# Nanobody design against ribonuclease VapC

The target was the bacterial ribonuclease VapC.

Target sequence: MTLFVDTTVWYAAADSADRSNARAREILSAGDRLVTTDHVLVECWTLLRARIHRAAAETFWDGLRGGIARIESVGVADLHAAWAIGRAFQHQDFPIVNRTSFAVMERLGVERVASFDNGFAIYRYGPRRARAFRVVR

Starting nanobody, numbered sequentially rather than by an antibody scheme: QVQLVESGGGLVQVGGSLRLSCVVSGSISSSYIMGWYRQAPGKRREMVADIDTDGDTKYAGSVKGRFTISRDNAKKTSYLQMNNVKPEDTGVYYCRLLYVITYWGQGTQVTVSS

Computed backbone of the complex, before any changes:
């Protein structure tokens, strides 16, 4: 099965002091085909460097280069969709990487997401915004 | 599938020496961090030493000058040389690998006796 992985799960799996470390590792090892975006890569790399150290950020990037997950590029159309999502959900204050993740997931038809960020559970899409992602946490 | 296998634990007399080994199996590249943690009964797991891809090392203050971490990248192996061991070094020693995510070994017991 295909599983989109958000920054919160990547980070928690890398930080042994994170209270969600064991759960994040369990999610990532369950045998799903993992997909993420280049935006998530940059966000997670930056967070790892800031909160742990540069070497942790580098191992993360190297593993993704090695194919641990498919890296989907955020294109111009995804950025347009992410902007529109921000306009539609003004009260939710979704960060840009959340919105580009939503847009990429819709484009790819991926409805399962690993995330500890409640925004993925809140977001609605499809006709009349009746559809929700299936959040694995 | 990444797995860690520790070896070298056991009984050692105060002031003695012991060498722990940890072998990484599975598909990984050279950009990984290896380390050793330990846990005594009733205490939290604590960092002992780590070594990054470039060979830069860090040590807990309690083991500086007595323990040495090293790695053999060709064998994907980390070593912890424990010299001049003390009773407080007793505990389960865990190999830790950071490669995208954290991996832990099952642990190997080290017991320091007088």

All structures and changes in binding were computed predictions, not laboratory measurements.

1. In our computational screen, the paired CDR1 swaps S29D and I33G were predicted to weaken binding. They gave the binder a negative charge and removed a branched hydrophobic side chain. Neither this candidate nor the starting design had a reliable pose, so contacts could not explain the result. The starting design remained the parent sequence.

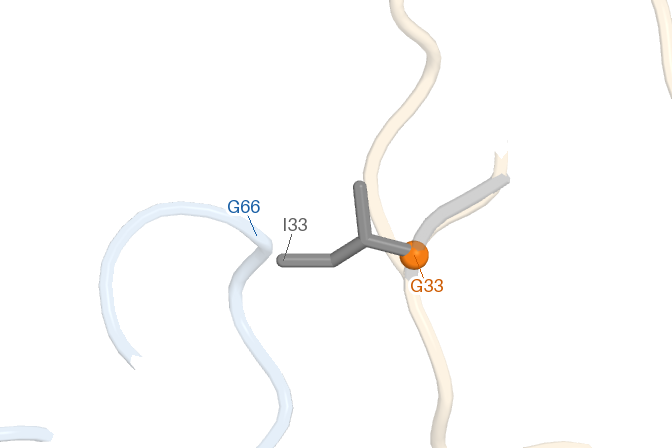
I33G near target Gly66, with the old binder laid onto the new pose, the old side chain in gray, the new residue in orange and the target in blue. Each close-up shows one of several predicted models, with close polar atoms joined by dashes; only those that persist from model to model count as bonds in the text.

2. Basically, L98A pushed predicted binding downward. It cut a CDR3 leucine side chain back to a methyl group, but with the binder's placement uncertain before and after, no lost contact could be identified.

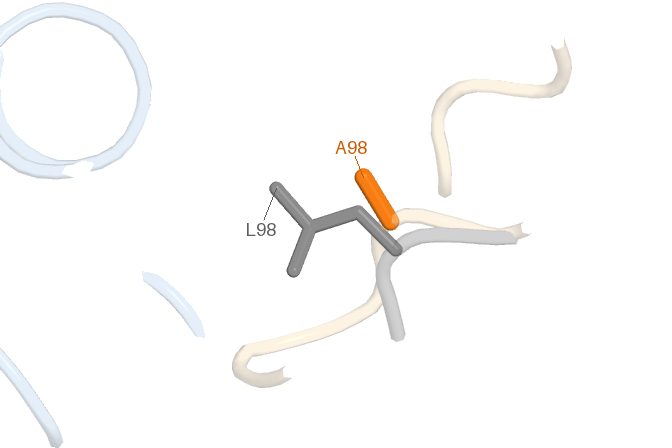
L98A, with the old binder laid onto the new pose and no target residue close enough to draw.

3. The takeaway for S31G with Y32T was that modelled binding deteriorated. CDR1 gained a flexible glycine and lost an aromatic ring. The pose stayed unresolved, and the two effects could not be separated.

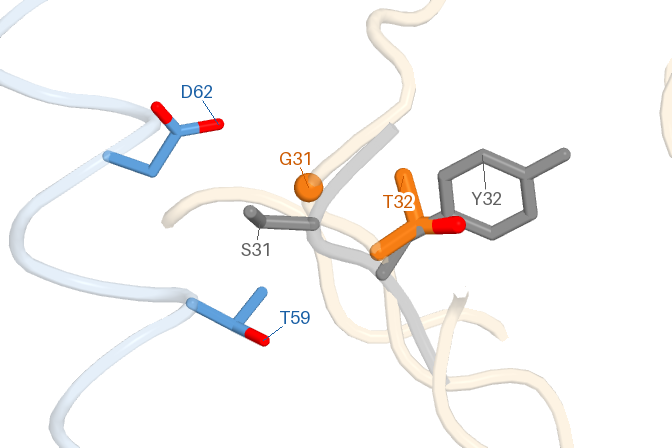
S31G and Y32T beside target Thr59 and Asp62.

4. Predicted engagement of the target by the candidate carrying S31I and T102Y waned. Two small hydroxyl-bearing residues, in CDR1 and CDR3 respectively, became bulkier. There was no dependable structure to show how either was accommodated.

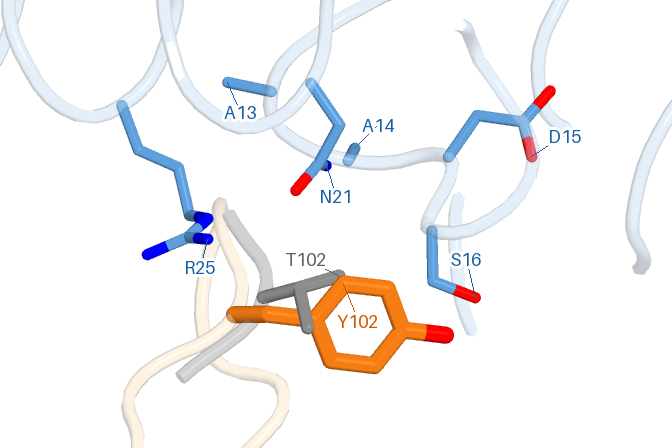
T102Y with target Ala13, Ala14, Asp15, Ser16, Asn21 and Arg25.

5. Against the target, the K58R candidate was predicted to perform worse than the parent sequence. This CDR2 swap kept the positive charge but spread it over a broader group. The binder still lacked a settled position, leaving the decline unexplained.

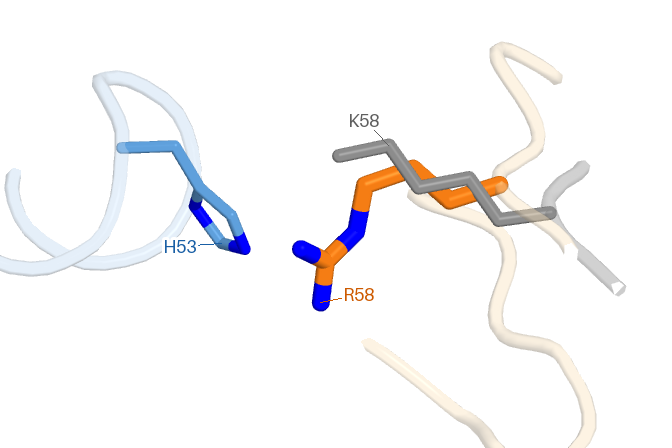
K58R beside target His53.

6. In the screen, Y99I with T102D was predicted to weaken binding. CDR3 traded an aromatic side chain for an aliphatic one and gained an acid. No trustworthy contacts were available to implicate either swap.

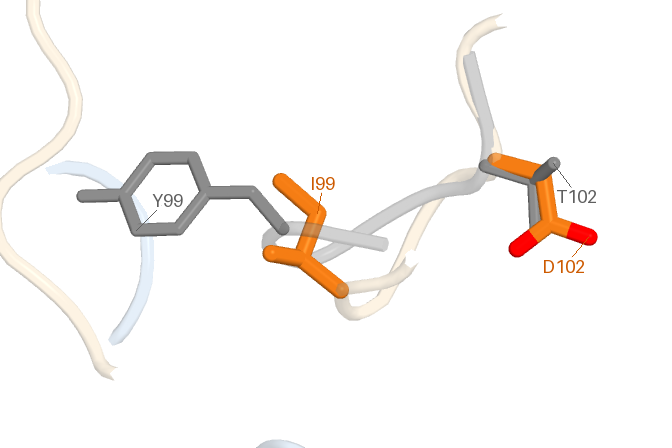
Y99I and T102D, with the old binder laid onto the new pose and no target residue near enough to draw.

7. In short, I101E pushed computed binding downward. A hydrophobic CDR3 residue became a carboxylate, which is generally costly to bury, though the pose was too uncertain to show whether that mattered here.

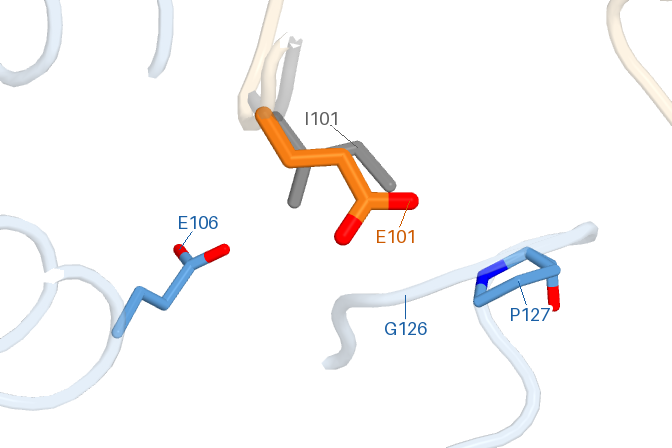
I101E near target Glu106, Gly126 and Pro127, with the old binder laid onto the new pose.

8. For V100I, the takeaway was that predicted binding deteriorated. The swap added one carbon to a branched CDR3 side chain, and produced no clear binding mode from which to read a cause.

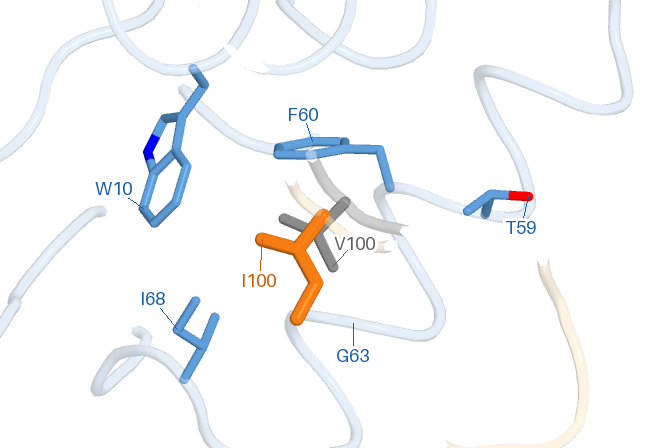
V100I among target Trp10, Thr59, Phe60, Gly63 and Ile68.

9. Modelled engagement of the target by the I101D candidate waned. Both acids had now fared worse than isoleucine at this binder position. That suggested a preference for a nonpolar side chain over a negative one, although neither candidate was reliably placed.

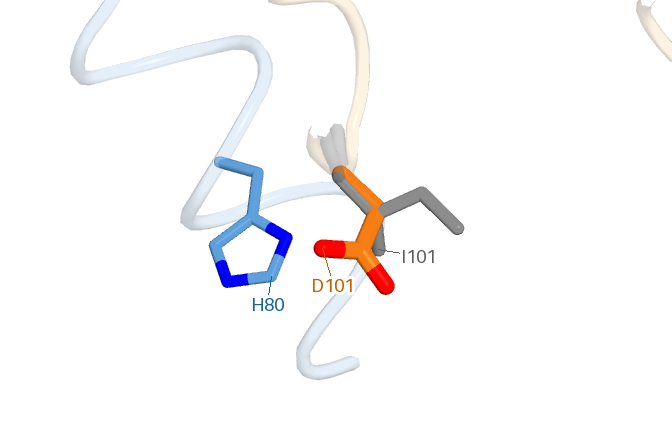
I101D near target His80, with the old binder laid onto the new pose.

10. Against the target, the candidate with S29D and V100L was expected to perform worse than the parent sequence. It combined an acid in CDR1 with a larger hydrophobic residue in CDR3, again without interpretable contacts. None of the swaps so far had been kept.

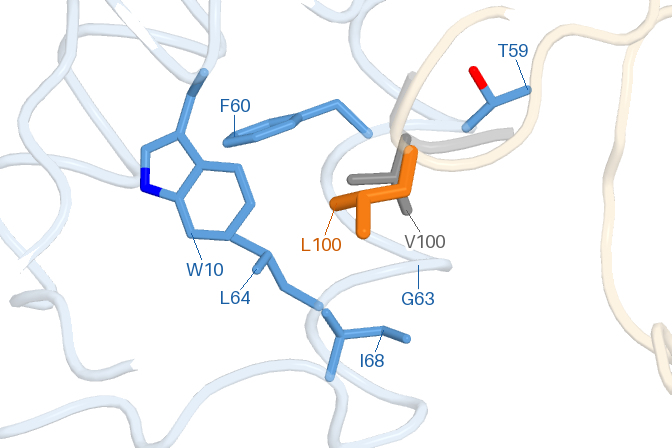
V100L among target Trp10, Thr59, Phe60, Gly63, Leu64 and Ile68.

11. In our screen, S31I alone was predicted to strengthen binding, and this candidate became the parent sequence. Where the serine version had no credible pose, binder Ile31 lay against target Glu58, Thr59 and Asp62, with its backbone hydrogen bonded to the latter two. Isoleucine plausibly anchored CDR1 by covering the nonpolar portions of these helical residues. Candidate 4 differed only by also carrying T102Y, which pointed to the tyrosine as the liability in that pair.

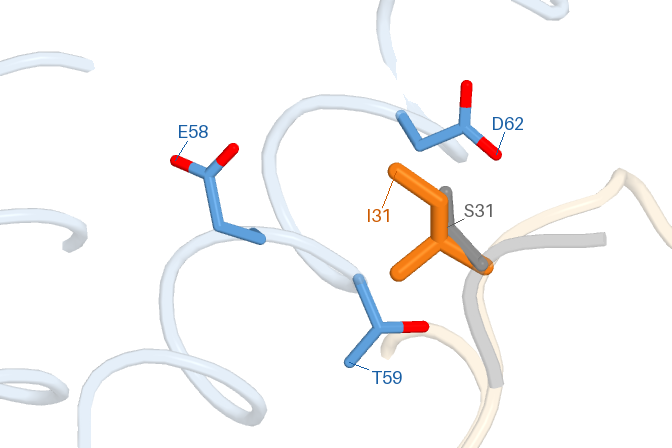
S31I beside target Glu58, Thr59 and Asp62.

12. Basically, S29G with V100A pushed predicted binding upward, and both swaps were carried forward. Binder Ser29 had hydrogen bonded to target Asp62, which Gly29 only grazed. Binder Val100 had rested against target Trp10, Phe60, Gly63 and Ile68, with its backbone bonded to Thr59. Ala100 kept the Phe60 contact and that bond, and added a backbone-to-backbone hydrogen bond with Thr59. Nearby, binder Tyr99 gained packing against target Asp62 and a hydrogen bond to its backbone, while binder Ile31 lost its backbone bond to target Thr59. A smaller residue may have let CDR3 sit closer to the helix, but neither swap was tested alone, so the credit belonged to the pair.

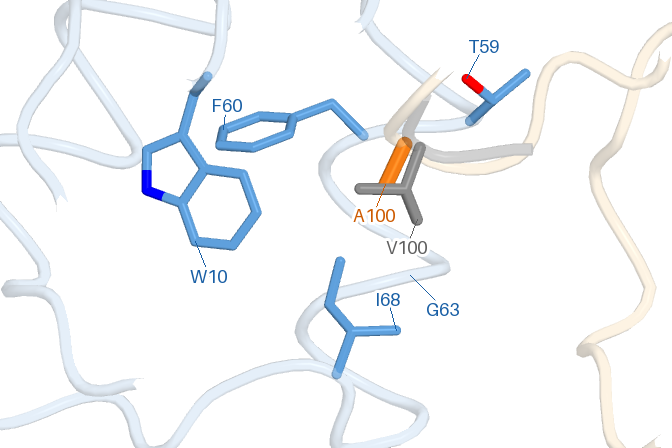
V100A among target Trp10, Thr59, Phe60, Gly63 and Ile68.

13. The takeaway for A100R was that computed binding deteriorated sharply. Binder Ala100 had sat against target Phe60 with its backbone tied to Thr59, whereas the arginine candidate had no reliable pose. A long, charged side chain probably could not fit this close, largely nonpolar site. Alanine was retained.

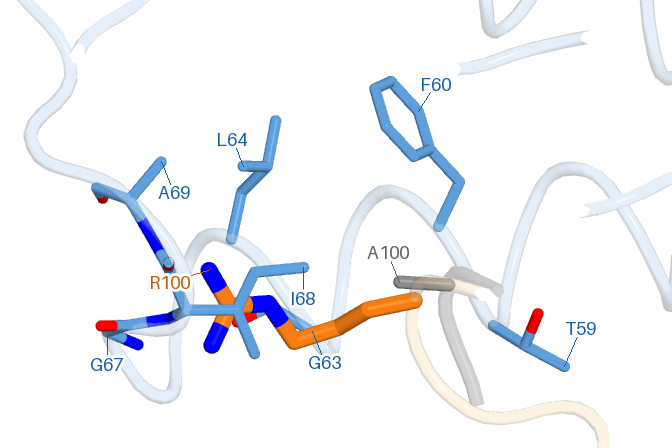
A100R laid onto the earlier design's pose, with target Thr59, Phe60, Gly63, Leu64, Gly67, Ile68 and Ala69.

14. Predicted engagement of the target by the Y99M candidate waned greatly. Binder Tyr99 had lain against target Asp62 and Gly63 and hydrogen bonded to the Asp62 backbone. With methionine, the binder's placement became uncertain, suggesting that a flexible hydrophobic chain could not stand in for a ring tipped with a hydroxyl. The swap was dropped.

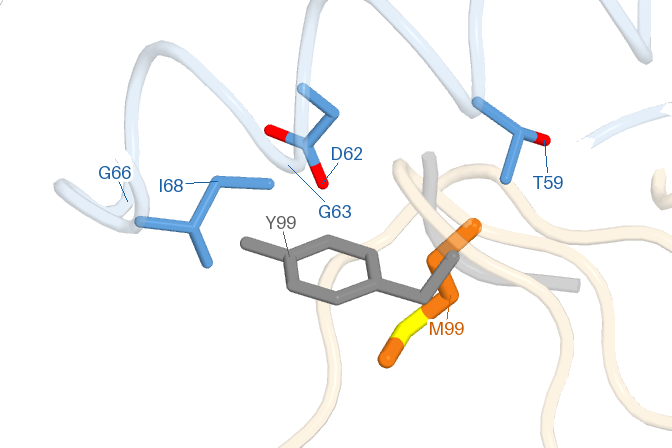
Y99M with target Thr59, Asp62, Gly63, Gly66 and Ile68.

15. Against the target, the candidate with L98R and T102K was predicted to perform far worse than the parent sequence. Binder Leu98 had nestled among target Ala14, Ala56 and Thr59. Binder Thr102 had hydrogen bonded to the backbones of target Ala13 and Ala14 and, through its own backbone, to Arg25. With two long, positive side chains in their place, no dependable pose remained. Burying a charge among alanines was a plausible cost, as was disturbing the threonine's bonds, but the effects were not separated. Neither swap was kept.

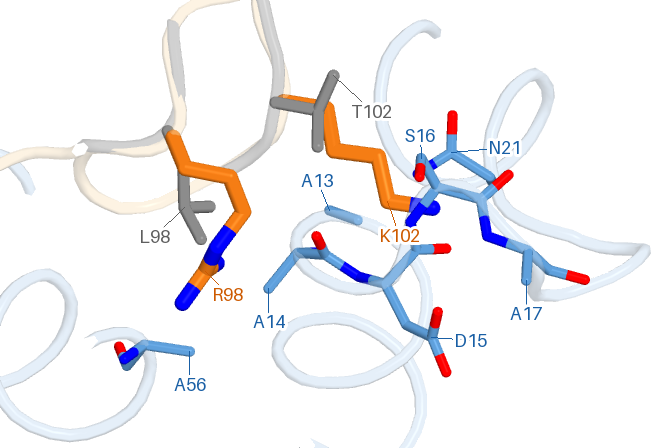
L98R and T102K laid onto the earlier design's pose, with target Ala13 through Ala17, Asn21 and Ala56.

16. In the screen, K58R was now predicted to strengthen binding, and it joined the parent sequence. Binder Lys58 had only brushed target His53, while Arg58 both pressed against it and hydrogen bonded to it. Arginine's flat guanidinium group likely suited the histidine ring better than lysine's amine. The same swap had lost in candidate 5, so its benefit apparently depended on the binder already being seated at this site.

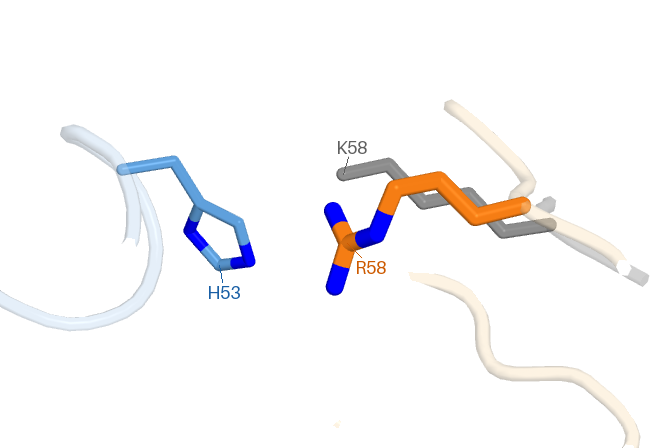
K58R beside target His53.

17. In short, Y99N pushed modelled binding steeply downward. Binder Tyr99 had contacted target Asp62, Gly63 and Ile68 while bonding to the Asp62 backbone, and without it the binder could not be placed with confidence. Asparagine can form hydrogen bonds, but probably lacked the reach and packing surface. Together with Y99M, this suggested that the site favored tyrosine's combination of ring and hydroxyl.

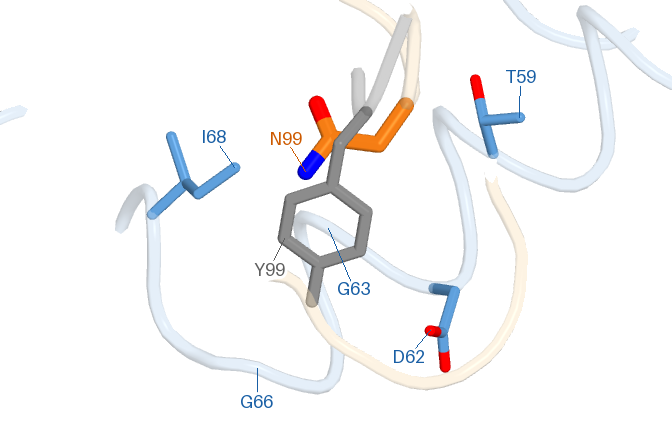
Y99N laid onto the earlier design's pose, with target Thr59, Asp62, Gly63, Gly66 and Ile68.

The best design was candidate 16, carrying S29G, S31I, K58R and V100A. It was predicted to bind far better than the starting nanobody, with moderate confidence in the modelled interface.

Final sequence: QVQLVESGGGLVQVGGSLRLSCVVSGSIGSIYIMGWYRQAPGKRREMVADIDTDGDTRYAGSVKGRFTISRDNAKKTSYLQMNNVKPEDTGVYYCRLLYAITYWGQGTQVTVSS

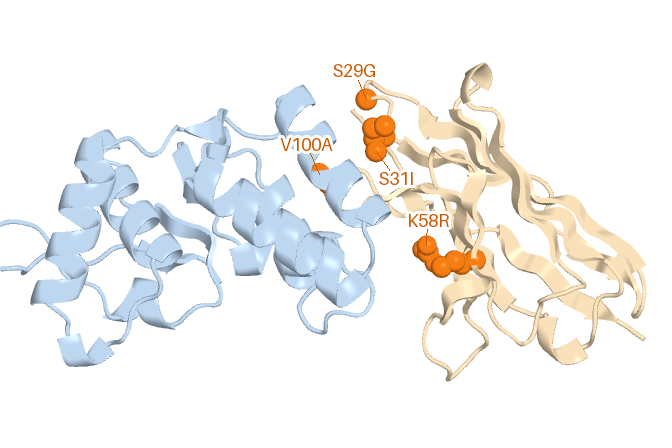
The whole final complex, with the target in pale blue, the binder in pale orange and side chains that differ from the start as orange spheres.

The predictions favored a binder whose CDR3 fitted closely against the target's helices. That meant a nonpolar Leu98 against target Ala14, Ala56 and Thr59, and an aromatic Tyr99 reaching the backbone of target Asp62. A small Ala100, introduced together with Gly29, bonded backbone to backbone with target Thr59. Hydrophobic binder Ile101 covered target Trp10 and Ala13, and compact, polar binder Thr102 bonded to the backbones of target Ala13 and Ala14.

Outside CDR3, the predictions favored a hydrophobic Ile31 on the target's Glu58 to Asp62 stretch and, once the binder was seated, Arg58 against target His53. Binder Ile33 packed against target Ala55 and Thr59, while binder Tyr37, Arg96 and Trp104 surrounded target Ser16 but were never varied.

The clearest things to avoid in the binder were methionine or asparagine at 99, arginine at 100, and paired positive charges at 98 and 102. Acids at 101 and tyrosine at 102 were also disfavored, though that evidence came from candidates without a reliable pose.